# A nanobody against a DUF4288 domain protein

The target was a DUF4288 domain-containing protein from Rhodospirillales.

Target sequence: MTEFEVAVYNADVRACVADQRRHRDLSDDWADIHYIEIEADSEAQALDKAQRRYPDRRGYVIEAVTEVRAD

Starting nanobody: QVQLQESGGGLVQAGGSLRLSCAASGRDPSINAMGWFRQAPGKEREFVAAIFRKSGRTYDADSVKGRFAISRDNAKNTVYLQMNSLKPEDTAVYYCAALPYISKGSGSSENAYWGQGTQVTVSS

Predicted starting complex, target first:
Amino acid sequence: MTEFEVAVYNADVRACVADQRRHRDLSDDWADIHYIEIEADSEAQALDKAQRRYPDRRGYVIEAVTEVRAD
Amino acid sequence: QVQLQESGGGLVQAGGSLRLSCAASGRDPSINAMGWFRQAPGKEREFVAAIFRKSGRTYDADSVKGRFAISRDNAKNTVYLQMNSLKPEDTAVYYCAALPYISKGSGSSENAYWGQGTQVTVSS
Repeated sequence: MTEFEVAVYNADVRACVADQRRHRDLSDDWADIHYIEIEADSEAQALDKAQRRYPDRRGYVIEAVTEVRAD
Repeated sequence: QVQLQESGGGLVQAGGSLRLSCAASGRDPSINAMGWFRQAPGKEREFVAAIFRKSGRTYDADSVKGRFAISRDNAKNTVYLQMNSLKPEDTAVYYCAALPYISKGSGSSENAYWGQGTQVTVSS
């Protein structure tokens, strides 16, 4: 398995912050990119794992998935 | 449960260097990164630098880029912040954090563990 960097934010939170409102469930910091590291066998598997954790129906936007060389 | 112990803070002249250390103990499977934040008097806490434990990929704030470097020693479960070319505006309490994710735009992190902080004072 390989490590993948996933860049994710929440578009609903970003809209709330722009309107000076609080999102019902999430803190304001989700308007900014969050980097998550996911172990997977492929980029497609990493994206699938990321989408299950951060689903678009809940406002999450996966902006990038990038393979990371293990240290 | 993760416990964090910072060390290495102190008083240093502008242009000088310091190295902060943060030893972690305990375990939490949701924690994949470690990082440093700082808070100056009258200001909000801000992100400084972070490193993913497995890949060693690093992230740093624009204000410290090229001057500060985060590194790790996984055998000792410890991260370091090498601070070079220090300026008076770097004066702050520096906090070590154990993080489930890395976000450069925020001085806080949900579900993070925090150290007690170590004072860094840069005199002119």

All structures and binding effects described here were computed, not measured. Residues are numbered sequentially along each chain, without an antibody numbering scheme.

The starting design sat against the target's strands through two loops. In CDR2, Phe52 rested on target Tyr35, Ile36 and Glu37, while Lys54, Ser55, Arg57 and Tyr59 made polar contacts with target glutamates. In CDR3, Tyr101 lay against target His34 and Ile36, and Ile102 formed a main-chain hydrogen bond with target Tyr35. Further along, Ser103 bonded to the backbone of target Ile33, and Glu110 to target Ser27.

Each design carried one or two swaps in the nanobody and was compared with the parent sequence, the best found up to that point.

1. Ile102Tyr ranked worse. Ile102 had paired its backbone with target Tyr35, but the variant could not be placed reliably. Branched isoleucine favors an extended backbone, and tyrosine may have supported the pairing less well.

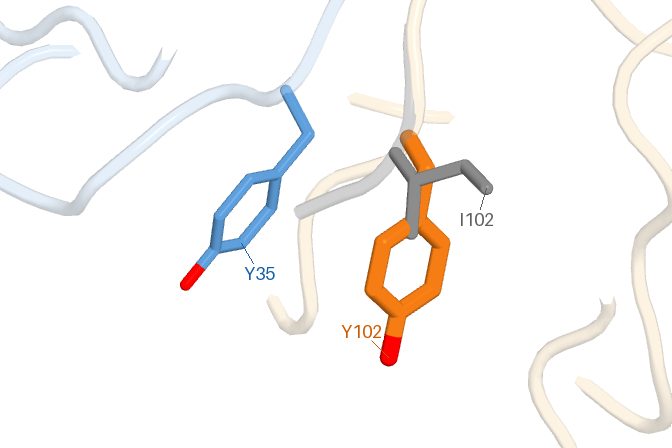
Ile102Tyr beside target Tyr35, with the old side chain gray, the new one orange and target residues blue. In every panel, a dashed line is a polar contact in that particular model; the text follows the consensus of the predictions, so the two can differ.

2. Arg57Ile with Gly105Ala left the ranking about level, and neither was kept. Ile57 still touched target Val68 but lacked the arginine's salt bridge to Glu5. Ala105 settled against target Asp32, which glycine had only grazed. A loss and a gain may have cancelled, or both may have mattered little.

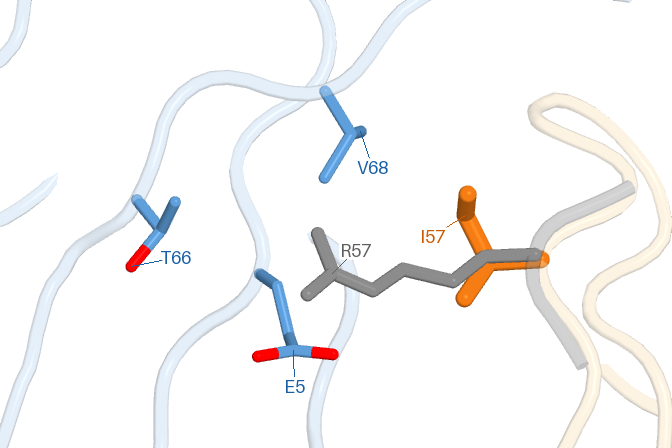
Arg57Ile with target Glu5, Thr66 and Val68.

3. Ile102Arg was far inferior by the score. No dependable binding pose emerged. A long, charged side chain presumably suited the backbone pairing with target Tyr35 poorly, despite the acidic surface nearby.

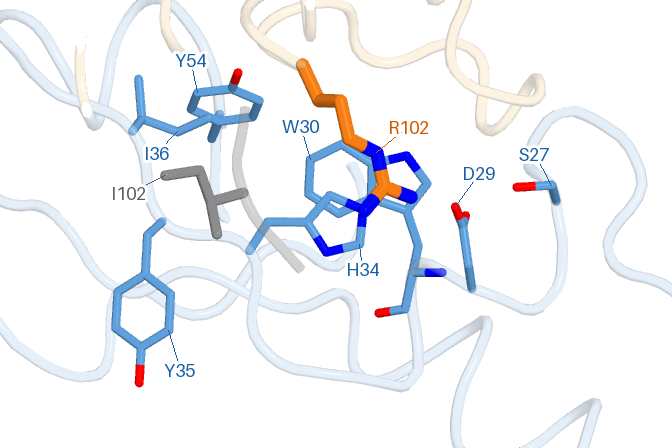
Ile102Arg, overlaid on the parent's pose, with target residues including His34, Tyr35 and Ile36.

4. Tyr101Asp with Ile102Pro had a strongly negative predicted effect, and the pose became uncertain. Aspartate removed the ring that had covered target His34 and Ile36, while proline has no amide hydrogen to offer in backbone pairing. Either could have been responsible.

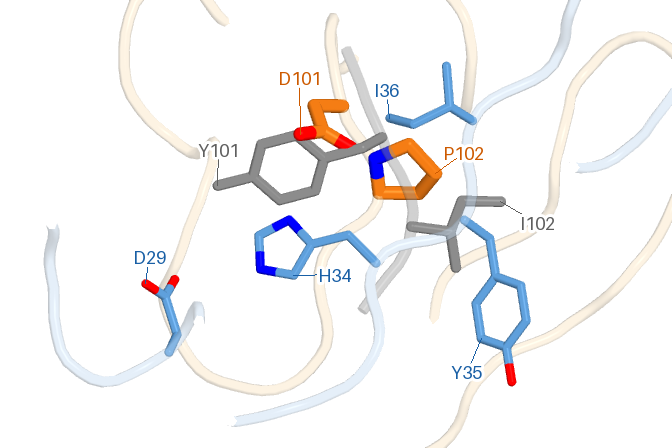
Tyr101Asp and Ile102Pro with target Asp29, His34, Tyr35 and Ile36.

5. Tyr59Met with Ile102Tyr ranked worse, again without a trustworthy pose. Methionine lacked the hydroxyl with which Tyr59 could bond to target Glu5. Since Ile102Tyr had ranked worse alone, the methionine's contribution remained unclear.

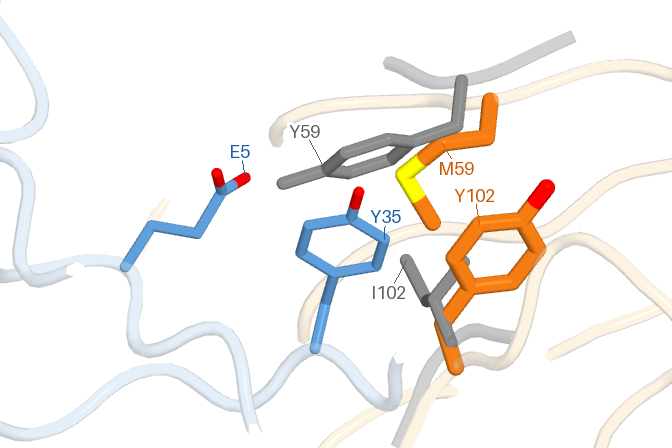
Tyr59Met and Ile102Tyr with target Glu5 and Tyr35.

6. Glu110His made little predicted difference and was not kept. Glutamate had hydrogen-bonded to target Ser27 while lying near the like charge of Asp29; histidine made no lasting contact. Relief of repulsion may have offset the lost bond.

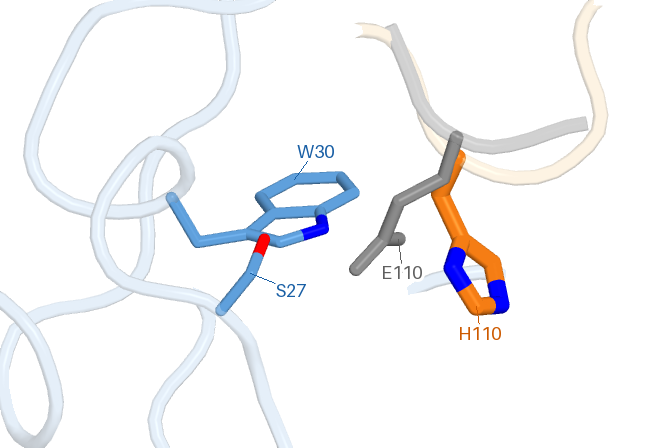
Glu110His with target Ser27 and Trp30.

7. Glu110Thr also scored about the same as the parent sequence, which stayed in place. Threonine only brushed target Ser27 and Asp29. The two neutral results suggested that position 110 contributed little on balance.

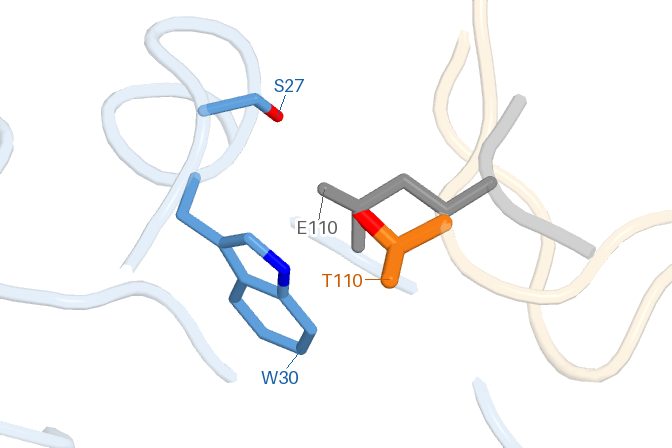
Glu110Thr with target Ser27 and Trp30.

8. Phe52Ile with Gly56Leu was expected to reduce affinity greatly. The variant had no reliable pose. Isoleucine gave up the flat ring that had spanned target Tyr35 to Glu37. Gly56 had made no persistent contact, but replacing a flexible glycine could have strained CDR2.

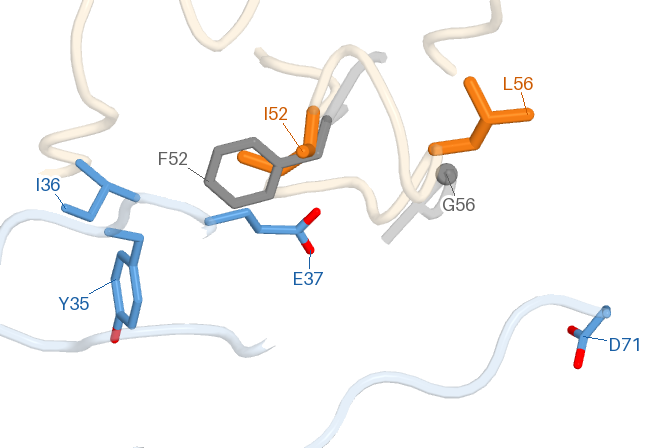
Phe52Ile and Gly56Leu with target Tyr35, Ile36, Glu37 and Asp71.

9. Phe52Arg with Tyr101His was inferior by the score. Both rings that had rested around target Ile36 gave way to more polar groups, and the complex could not be modelled with confidence. Lost nonpolar contact was a plausible cause, though the swaps were not tested separately.

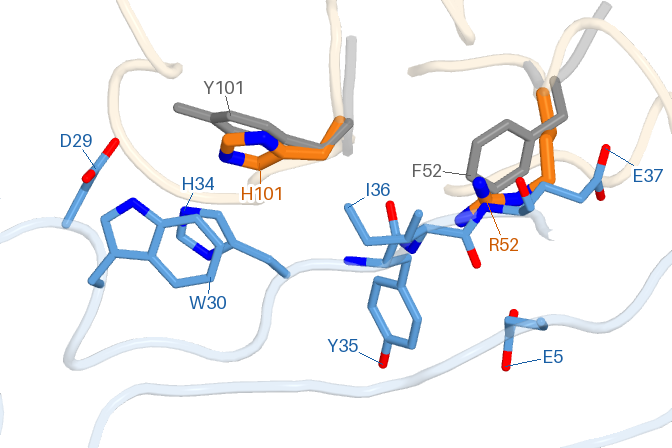
Phe52Arg and Tyr101His, overlaid on the parent's pose, with target residues including His34 to Glu37.

10. Tyr101Thr ranked better and became the parent sequence. Threonine preserved the contacts with target His34 and Ile36 and added a hydrogen bond to His34. Its short, branched side chain, bearing both a methyl and a hydroxyl, apparently matched this partly polar spot better than a large ring.

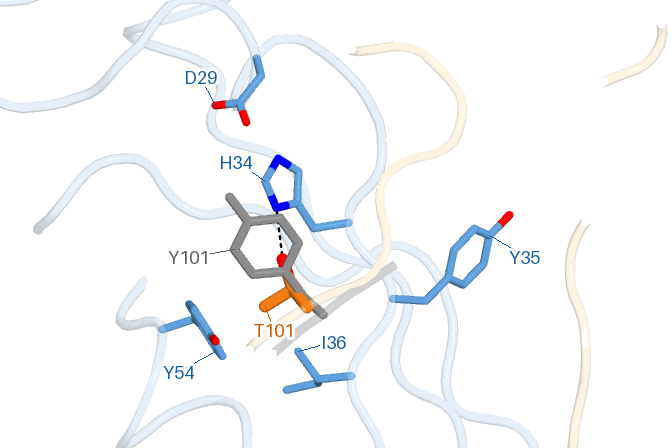
Tyr101Thr with target Asp29, His34, Tyr35, Ile36 and Tyr54.

11. For Lys54Val the predicted effect was negative. In the parent sequence, Lys54 formed salt bridges with target Glu3 and Glu39, whereas valine merely touched Glu3. Binder Arg57 also lost its packing against target Glu5. The result suggested that charge mattered at position 54.

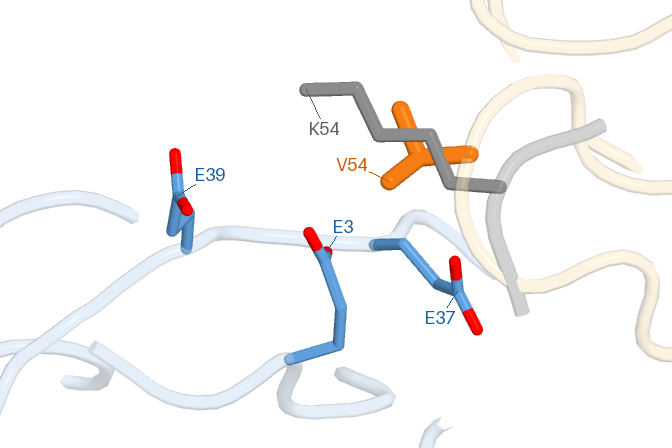
Lys54Val with target Glu3, Glu37 and Glu39.

12. Phe52Tyr with Lys54Glu ranked worse. Tyr52 gained a hydrogen bond to target Glu5 but left Tyr35, and binder Arg57 and Tyr59 no longer packed against Glu5. Glu54 set a negative charge beside target Glu3 and Glu39. That repulsion was a likely cause, consistent with the valine result, though Tyr52 may have contributed.

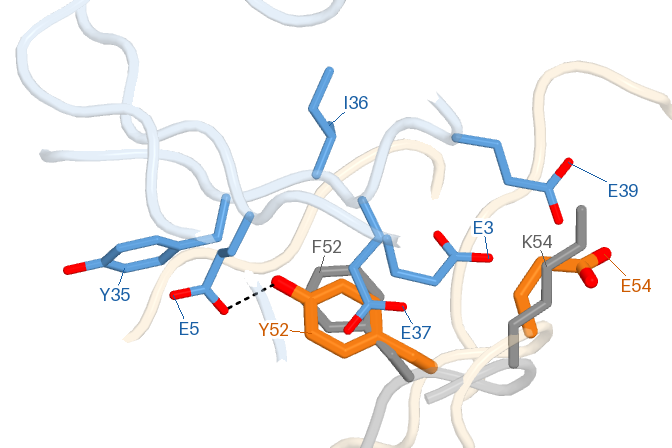
Phe52Tyr and Lys54Glu with target Glu3, Glu5, Tyr35, Ile36, Glu37 and Glu39.

13. Gly105Ala with Ser109Arg was superior by the score, and both were carried forward. Alanine lay against target Asp29 and Asp32. Arginine pressed against Asp29, which serine had scarcely reached, bringing positive charge to an acidic patch, although no salt bridge appeared. Together these seemingly outweighed the loss of binder Arg57's packing on target Glu5 and of binder Glu110's hydrogen bond to target Trp30.

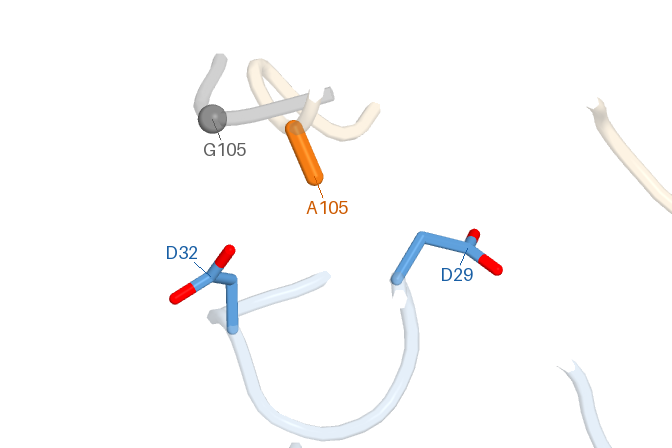
Gly105Ala with target Asp29 and Asp32.

14. Thr101Phe with Arg109Asn ranked far worse. Phenylalanine reached target Trp30 and still touched His34, but lost both the hydrogen bond and the contact with Ile36. Asparagine did not maintain contact with target Asp29. Binder Arg57 regained its packing on target Glu5, evidently without compensating.

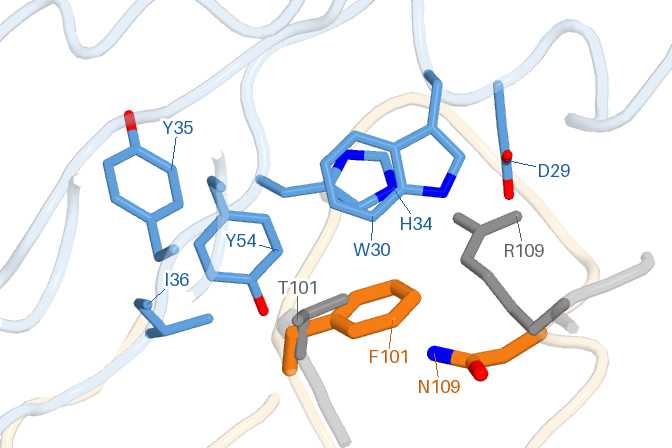
Thr101Phe and Arg109Asn with target residues including Asp29, Trp30, His34 and Ile36.

15. Tyr59Lys with Ser106Arg was expected to enhance affinity, and this design became the parent sequence. Lysine replaced a hydrogen bond to target Glu5 with a salt bridge while staying against Tyr35, and binder Arg57 gained a salt bridge to target Glu37. Neither residue at 106 held a steady contact. The new ion pairs offered the simplest explanation, but Arg106 could have helped through longer-range attraction.

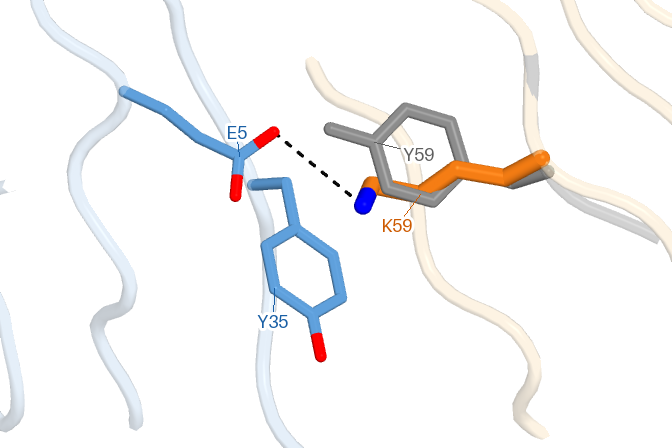
Tyr59Lys with target Glu5 and Tyr35.

16. Thr101Tyr with Ala105Gly, restoring two starting residues, had a strongly negative predicted effect. Tyrosine touched target Trp30, His34 and Ile36 but made no hydrogen bond to His34, and glycine retained only a faint contact with target Asp32. Binder Arg106 gained a backbone hydrogen bond to Asp32, while Arg57 lost its bridge to target Glu37. The outcome agreed with the earlier preference for threonine, though glycine may have shared the cost.

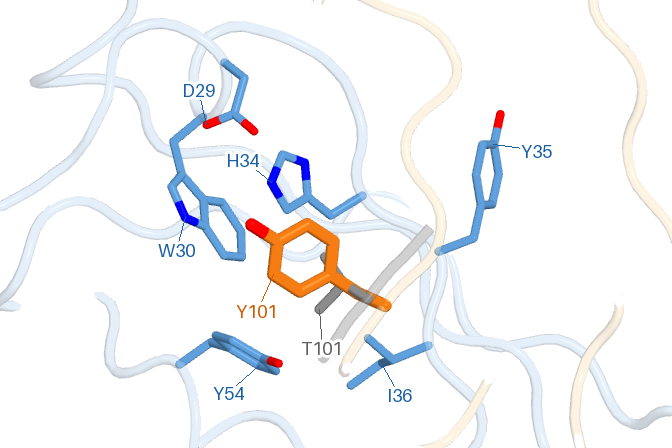
Thr101Tyr with target residues including Trp30, His34 and Ile36.

17. Thr101Glu with Ala105Gly was far inferior by the score. Glutamate kept a hydrogen bond to target His34 and touched Trp30 and Ile36. Binder Ser103 and Lys104 even gained contacts with target His34 and Tyr35, respectively, so the contacts explained the result poorly. Added negative charge near an acidic surface, or the loss of alanine's packing on target Asp29 and Asp32, may have been decisive.

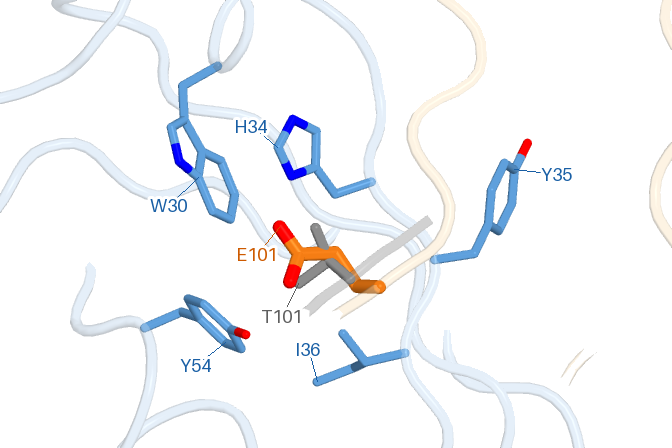
Thr101Glu with target Trp30, His34, Tyr35, Ile36 and Tyr54.

Design 15 was the best overall, carrying Tyr59Lys, Tyr101Thr, Gly105Ala, Ser106Arg and Ser109Arg. It ranked far better than the start, and its interface was predicted with confidence.

Final nanobody: QVQLQESGGGLVQAGGSLRLSCAASGRDPSINAMGWFRQAPGKEREFVAAIFRKSGRTKDADSVKGRFAISRDNAKNTVYLQMNSLKPEDTAVYYCAALPTISKARGSRENAYWGQGTQVTVSS

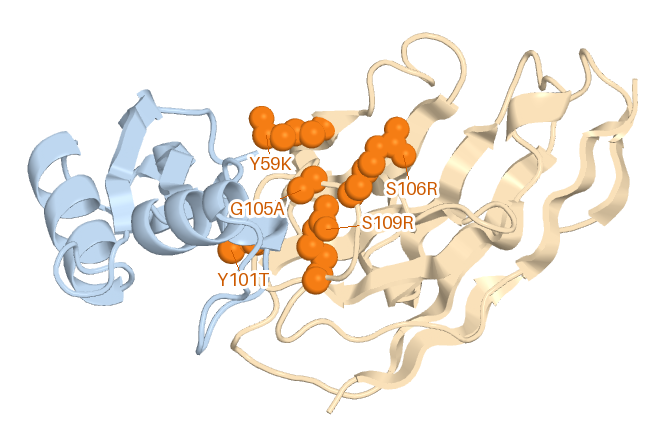
The final complex, with the target pale blue, the nanobody pale orange and side chains that differ from the start as orange spheres.

For this target, the predictions favored a close fit along its His34 to Glu37 strand, flanked by positive charge. On the binder, that meant Phe52 across the strand, a small hydrogen-bonding Thr101 at target His34 and Ile36, and Ile102 pairing its backbone with target Tyr35. Lys54, Arg57 and Lys59 complemented target Glu3, Glu5, Glu37 and Glu39, with the clearest evidence for Lys54. Ala105 and Arg109, favored as a pair, covered the patch at target Asp29 and Asp32, while position 110 tolerated change.

The predictions argued against tyrosine or arginine at 102, a large ring at 101 and loss of the positive charge at 54. Replacing Phe52 and placing an acid at 101 were also disfavored, although those swaps were only tested alongside others.